# Minibinder edits against a cell wall-associated NlpC family hydrolase from Paenibacillus

Target sequence: MNQVLGTPYLWGGTTKAGFDCSGFILYVLKKFNVDDLPRTSQSQAKVGTPVAKENLRSGDLVFFNTFGNGISHAGIYLGDDQFAHSSSSKGVSISKLSERYYKDRYVTARRVVDKESYLSMVN

Starting binder: ESDLERIERLIREGRLREANQLAIRVIASVAARERDPRVLRRFIAELRAFFKRGLRRANAAGNELLIEFYGEKGLLLYIVEEDLNQ

A model of the two together, with the target as the first chain:
Amino acid sequence: MNQVLGTPYLWGGTTKAGFDCSGFILYVLKKFNVDDLPRTSQSQAKVGTPVAKENLRSGDLVFFNTFGNGISHAGIYLGDDQFAHSSSSKGVSISKLSERYYKDRYVTARRVVDKESYLSMVN
Amino acid sequence: ESDLERIERLIREGRLREANQLAIRVIASVAARERDPRVLRRFIAELRAFFKRGLRRANAAGNELLIEFYGEKGLLLYIVEEDLNQ
Repeated sequence: MNQVLGTPYLWGGTTKAGFDCSGFILYVLKKFNVDDLPRTSQSQAKVGTPVAKENLRSGDLVFFNTFGNGISHAGIYLGDDQFAHSSSSKGVSISKLSERYYKDRYVTARRVVDKESYLSMVN
Repeated sequence: ESDLERIERLIREGRLREANQLAIRVIASVAARERDPRVLRRFIAELRAFFKRGLRRANAAGNELLIEFYGEKGLLLYIVEEDLNQ
């Protein structure tokens, strides 16, 4: 059963009961010991190391300007043109960066998971 | 040749981008698999063991690119696995 995909969008949500876009990122990355991310997508877009779109890897955060007023949406890149996110229309879902809507609204990406976070998985 | 064996072969051949594309497709196929939870759990456990084993070897070798490869795939598998837990 789909515990995270299909989870409804909930403004202010950070749990499996419902997520907004930045709350979904907090939920996922807490499991990789990334505990100090800011609550909003606007603030999340300023942390970590900037990543060029051609250098994206799984776990990088991707940020979008969906309302024309700065960063307003975020997701987690999965690789192969795909990212996971919580959207107001679909809840938690997977979309493609090359899809026109997201391609036209893409702003920046940030790398926040480091080698030490990955290595914690083998302890 | 299984998909996991092919991933390892591509890595040995220095074809890391192709290995990455295949690994993503294998992990993404978990969500499309049959709904028999015993079969699915076994497959996820196999994938997790594969990526953890690769991560350990990459770390022991000090191979930063492979640490990132196996770590990224572990993260992706975690996201997919969380979807399947009820």

All structures and outcomes here come from computation, and none has been measured in an experiment.

## Mutant 1: I24F+E72W

Q: In the starting binder, I24 on helix 2 rests against target G79, while E72 on helix 4 touches target S58 and Y118 and forms a salt bridge with R57. What does I24F+E72W do?

A: The modelled interface deteriorates, and the starting design remains the current lead. The mutant cannot be placed reliably on the target. Added bulk or the loss of the charge facing R57 could be responsible, but the edits are not tested separately.

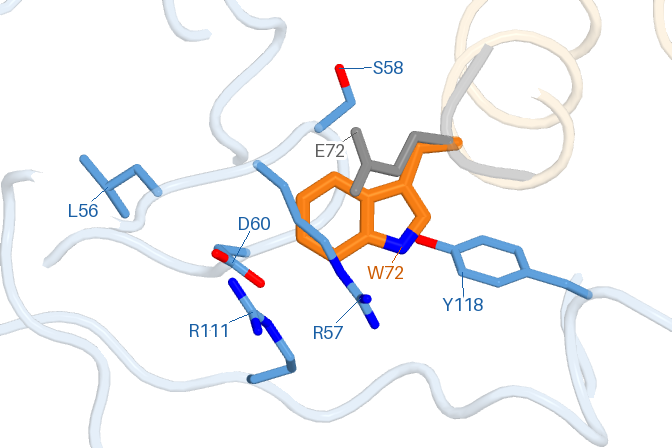
E72W, laid onto the earlier design's pose near target R57, S58 and Y118, with the old side chain gray, the new one orange and target residues blue. In every panel, a dashed line is a polar contact in that particular model; a bond that most other predictions lack is treated as absent in the text.

## Mutant 2: A28L

Q: Binder A28, on helix 2, has no consistent contact with the target. How does A28L fare?

A: Predicted affinity increases, and this mutant becomes the current lead. The leucine reaches L78 on a target strand, probably covering a nonpolar surface that alanine is too short to meet.

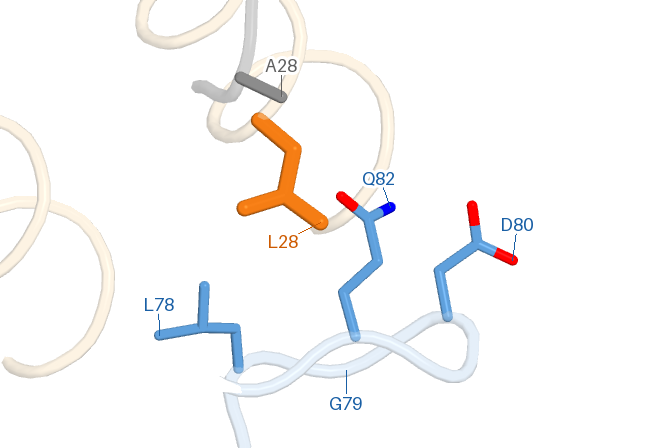
A28L beside target L78, G79, D80 and Q82.

## Mutant 3: L55A

Q: On binder helix 3, L55 lies against the helical target residues L119 and V122. What follows from L55A?

A: The modelled interaction gets much weaker, so the edit is dropped. No dependable binding arrangement emerges. Trimming leucine to a methyl group likely removes hydrophobic contact that holds helix 3 against the target.

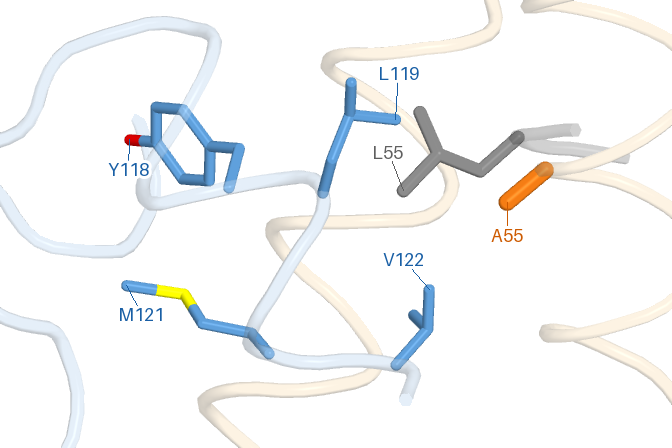
L55A with target Y118, L119, M121 and V122.

## Mutant 4: L75A

Q: Binder L75, on helix 4, nestles among target F32, G59, V113 and Y118. What is the effect of L75A?

A: It is predicted to be very harmful, and the current lead keeps its leucine. The binder's position on the target becomes uncertain. Alanine would presumably leave a cavity in this largely nonpolar pocket.

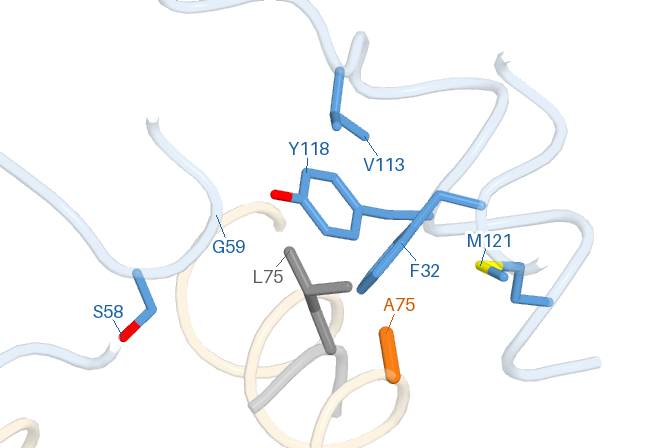
L75A amid target F32, G59, V113 and Y118.

## Mutant 5: L28Q

Q: The current lead's L28 touches target L78. What happens with L28Q?

A: Predicted affinity decreases sharply, and L28 stays. The prediction settles on no trustworthy placement. Glutamine has enough reach, so the likely trouble is its polar amide, which is costly to bury against a leucine.

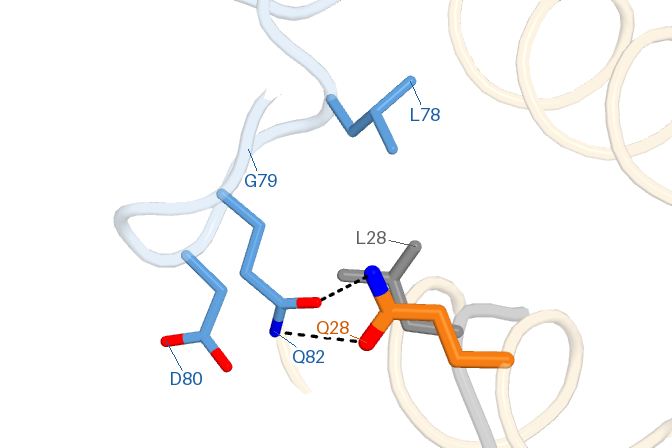
L28Q near target L78 and Q82.

## Mutant 6: G74V

Q: G74, within binder helix 4, only grazes target M121. How does G74V compare with the current lead?

A: The modelled interface improves, and V74 is carried forward. Valine makes fuller contact with M121, and binder E68 now meets target Y118. The side chain probably fills space that glycine leaves empty, and replacing a flexible glycine may also steady the helix.

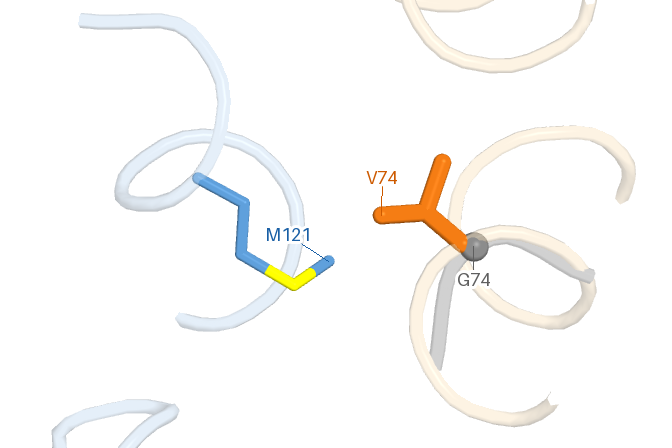
G74V next to target M121.

## Mutant 7: Y78L

Q: Binder Y78, on helix 4, lies against target V28, K31 and F32 and hydrogen-bonds to K31. What does Y78L do?

A: The edit is predicted to be harmless but brings no clear gain, so the current lead is unchanged. Leucine keeps K31 and F32 and adds target M121, while giving up V28 and the hydrogen bond. Binder E68, E82 and Q86 also lose contacts with target Y118, V4 and Q3, respectively. Gains and losses may roughly cancel.

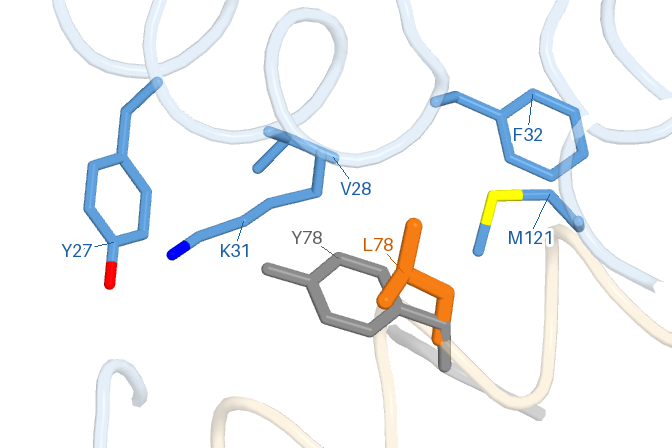
Y78L with target V28, K31, F32 and M121.

## Mutant 8: E64D+D83A

Q: Toward opposite ends of binder helix 4, E64 leans on target K115 and forms a salt bridge with it, and D83 touches target L5. What comes of E64D+D83A?

A: The modelled interaction gets much stronger, and both edits enter the current lead. The shorter D64 retains the salt bridge, A83 just brushes L5, and binder E82 gains a hydrogen bond to target Y27. Removing a charge beside nonpolar L5 may help, as may alanine's preference for helices, but neither edit can be credited alone.

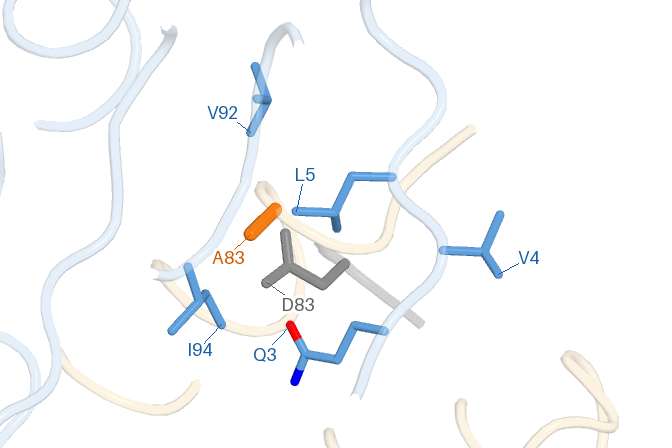
D83A near target Q3, V4 and L5.

## Mutant 9: L75W

Q: In the current lead, L75 contacts target F32, V113 and Y118. What is the result of L75W?

A: Predicted affinity decreases, and the edit is set aside. Tryptophan keeps those partners and adds target L29 and G59, so lost contacts do not explain the result. Together with L75A, it suggests a pocket suited to leucine's size, where a large rigid ring fits awkwardly.

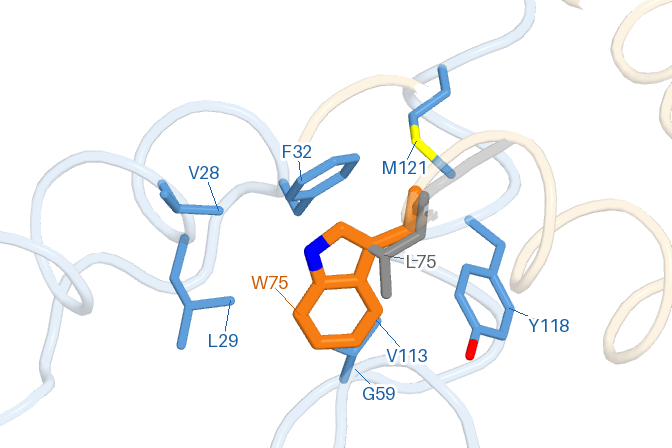
L75W among target L29, F32, G59, V113 and Y118.

## Mutant 10: L28S

Q: Binder L28 still rests on target L78. How does L28S fare?

A: The modelled interface deteriorates, so leucine is retained. Serine loses L78 and only skims target Q82. The binder shifts, its I79 meeting target I76 and its E68 leaving target Y118. Since alanine, glutamine and serine all trail leucine, this position appears to need both reach and a nonpolar surface.

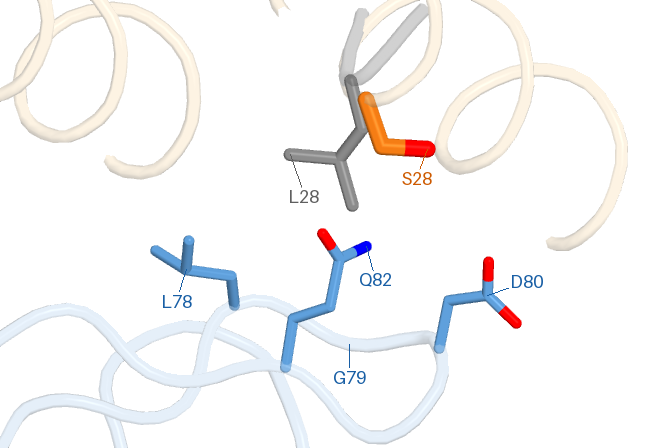
L28S beside target L78 and Q82.

## Mutant 11: Y78L

Q: Now that the current lead carries E64D+D83A, its Y78 contacts only target F32. What does Y78L do in this setting?

A: Here it is predicted to be helpful, and it joins the current lead. Leucine touches both K31 and F32 of the target. Binder L55 trades target L119 for M121, R56 hydrogen-bonds to the backbone of target V122, and D64 settles against target K115, although binder E82 loses its hydrogen bond to target Y27.

Unlike in mutant 7, the tyrosine has no hydrogen bond or V28 contact to surrender, which may explain why the same edit has a different outcome.

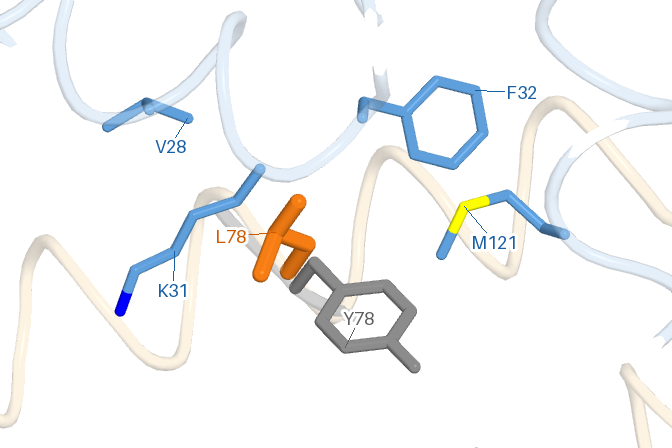
Y78L alongside target V28, K31, F32 and M121.

## Mutant 12: I67V

Q: I67, on binder helix 4, touches target K115 and L119. What follows from I67V?

A: Predicted affinity stays about the same, and the current lead keeps I67. Valine holds on to L119 but not K115, and binder V74 loses a contact with target F32. Isoleucine's extra carbon seems to contribute little.

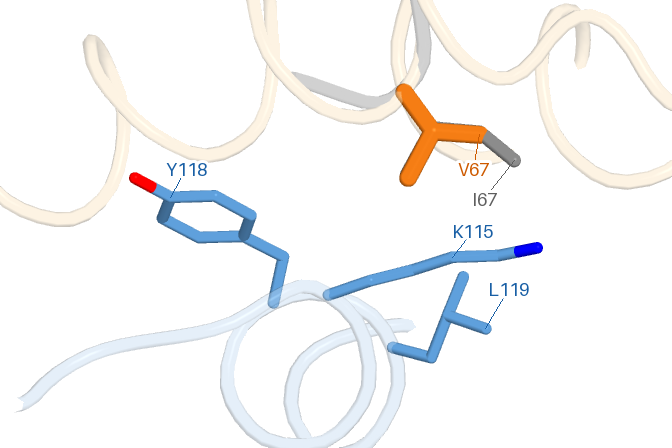
I67V with target K115, Y118 and L119.

## Mutant 13: L76H

Q: Binder L76, on helix 4, sits against target S58 and L78. What is the effect of L76H?

A: The modelled interaction gets far weaker, and the edit is discarded. Histidine still touches target L78 and hydrogen-bonds to its backbone, but it leaves S58 and the binder moves. Binder E72 gains a salt bridge with target R57, while binder R56 loses its hydrogen bond to target V122 and several other contacts rearrange. The new polar interactions apparently cannot make up for leucine's nonpolar fit.

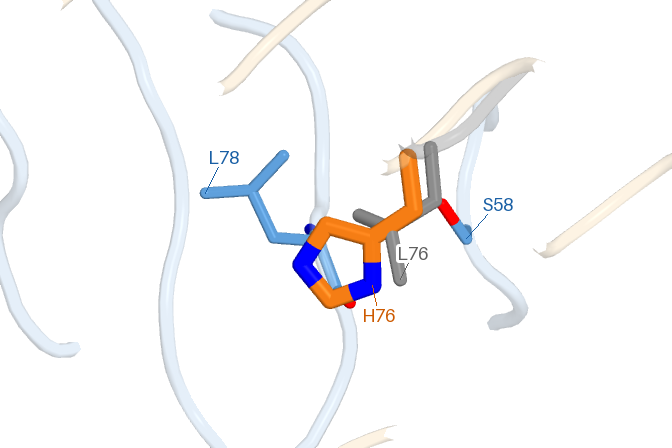
L76H near target S58 and L78.

## Mutant 14: L55P

Q: Binder L55 now contacts target M121 and V122. What happens with L55P?

A: The modelled interface deteriorates severely, so L55 stays. Proline keeps only V122. Binder L28 picks up target Q82, but binder R56, V74 and L76 lose interactions with target V122, F32 and S58, respectively. Like alanine, proline lacks leucine's reach, and it probably also distorts helix 3 because it cannot donate a backbone hydrogen bond.

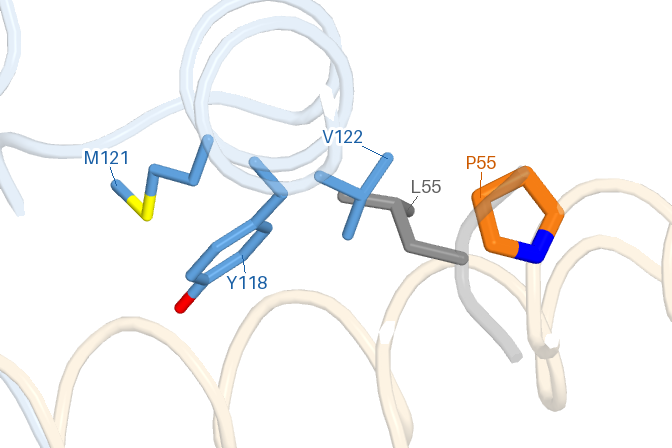
L55P with target Y118, M121 and V122.

## Mutant 15: L47Y

Q: L47, on binder helix 3, makes no lasting contact with the target. How does L47Y fare?

A: Predicted affinity increases, and this mutant becomes the current lead. Tyrosine does not engage the target either. Elsewhere, binder L28 meets target Q82 and binder E82 forms a salt bridge with target K16, while hydrogen bonds from binder R56 and E72 to target V122 and S58 disappear. The contacts give no clear explanation, though the binder's own helices may sit together differently.

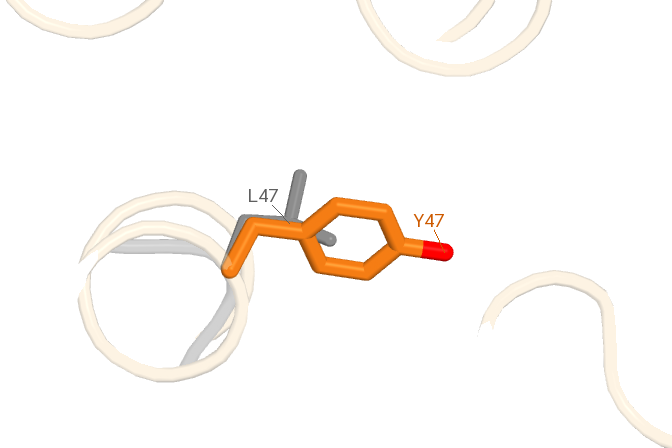
L47Y, with no target residue close enough to be drawn.

## Mutant 16: N59M

Q: Binder N59, on helix 3, touches target L119. What does N59M do?

A: The edit is predicted to be harmful and is not kept. Methionine contacts both L119 and V122 of the target, and binder L84 reaches target L5. However, binder D64, I67 and V74 lose close contact with target K115, L119 and F32, respectively. The longer side chain may gain its local contact at the expense of how helix 4 is seated.

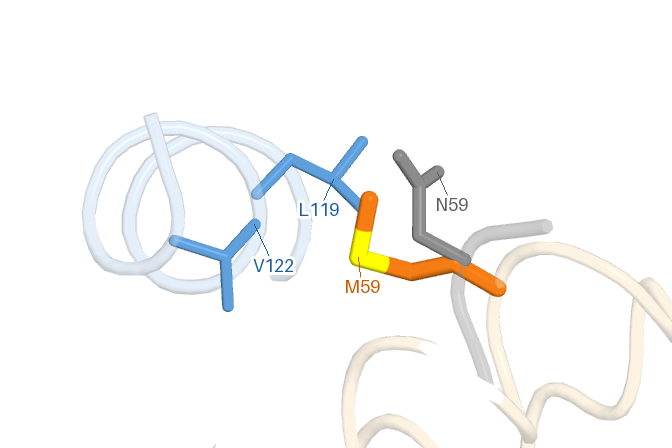
N59M beside target L119 and V122.

## Mutant 17: L84E

Q: L84, near the end of binder helix 4, has no regular partner on the target. What is the result of L84E?

A: The modelled interaction gets weaker, and the current lead stands. Glutamate finds no partner either, and binder E82 loses its salt bridge with target K16. An extra negative charge may unsettle this already acidic end of the helix.

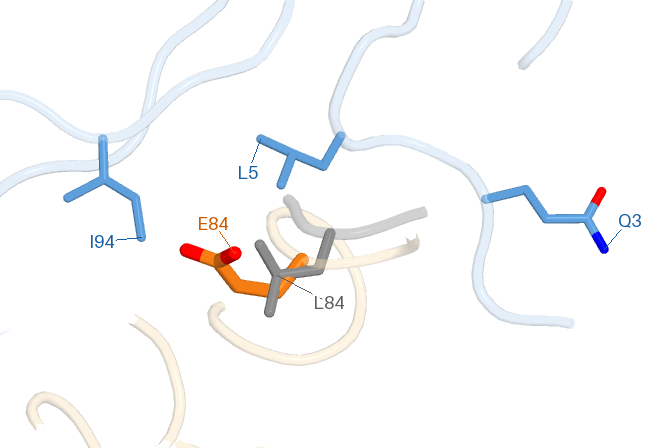
L84E near target Q3, L5 and I94.

## The resulting design

The best design overall is mutant 15, which carries A28L+L47Y+E64D+G74V+Y78L+D83A. Its interface is predicted with confidence, and the modelled interaction is much stronger than that of the starting binder.

Final binder: ESDLERIERLIREGRLREANQLAIRVILSVAARERDPRVLRRFIAEYRAFFKRGLRRANAAGNDLLIEFYGEKVLLLLIVEEALNQ

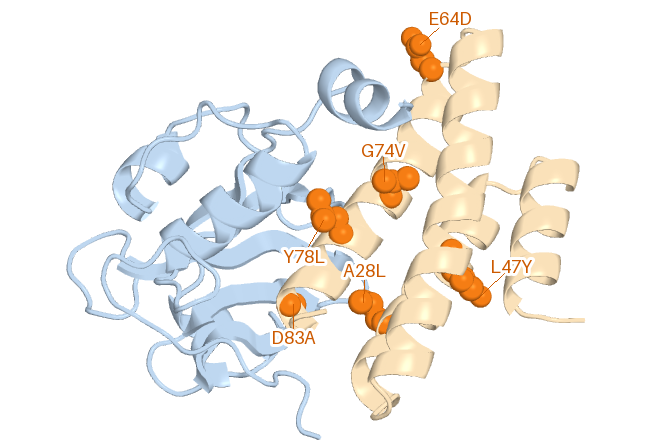
The whole final complex, with the target pale blue, the binder pale orange and side chains that differ from the start as orange spheres.

## What this target wants from a binder

The predictions favor medium-sized nonpolar side chains at the heart of the interface, especially leucine at four binder positions. L75 fills the pocket at target F32, G59 and V113, L55 holds the target helix bearing V122, and L28 and L76 both meet target L78. Valine at binder position 74 and, in the later background, leucine at 78 add contact around target F32. Binder position 67 accepts either isoleucine or valine.

Around this core, the favored design pairs acidic residues with the target's positive charges: binder D64 with K115, E68 with R57, and E82 with K16 and K31, although the worth of each salt bridge is not tested alone. D64 and A83 are supported only as a pair, and binder Y47 is predicted to help without touching the target.

The predictions argue against alanine at binder positions 55 and 75, proline at 55, tryptophan at 75, polar replacements at 28 and 76, methionine at 59, glutamate at 84, and the combination I24F+E72W. They favor a side chain that fits its site and preserves its neighbors' contacts over one that simply touches more of the target.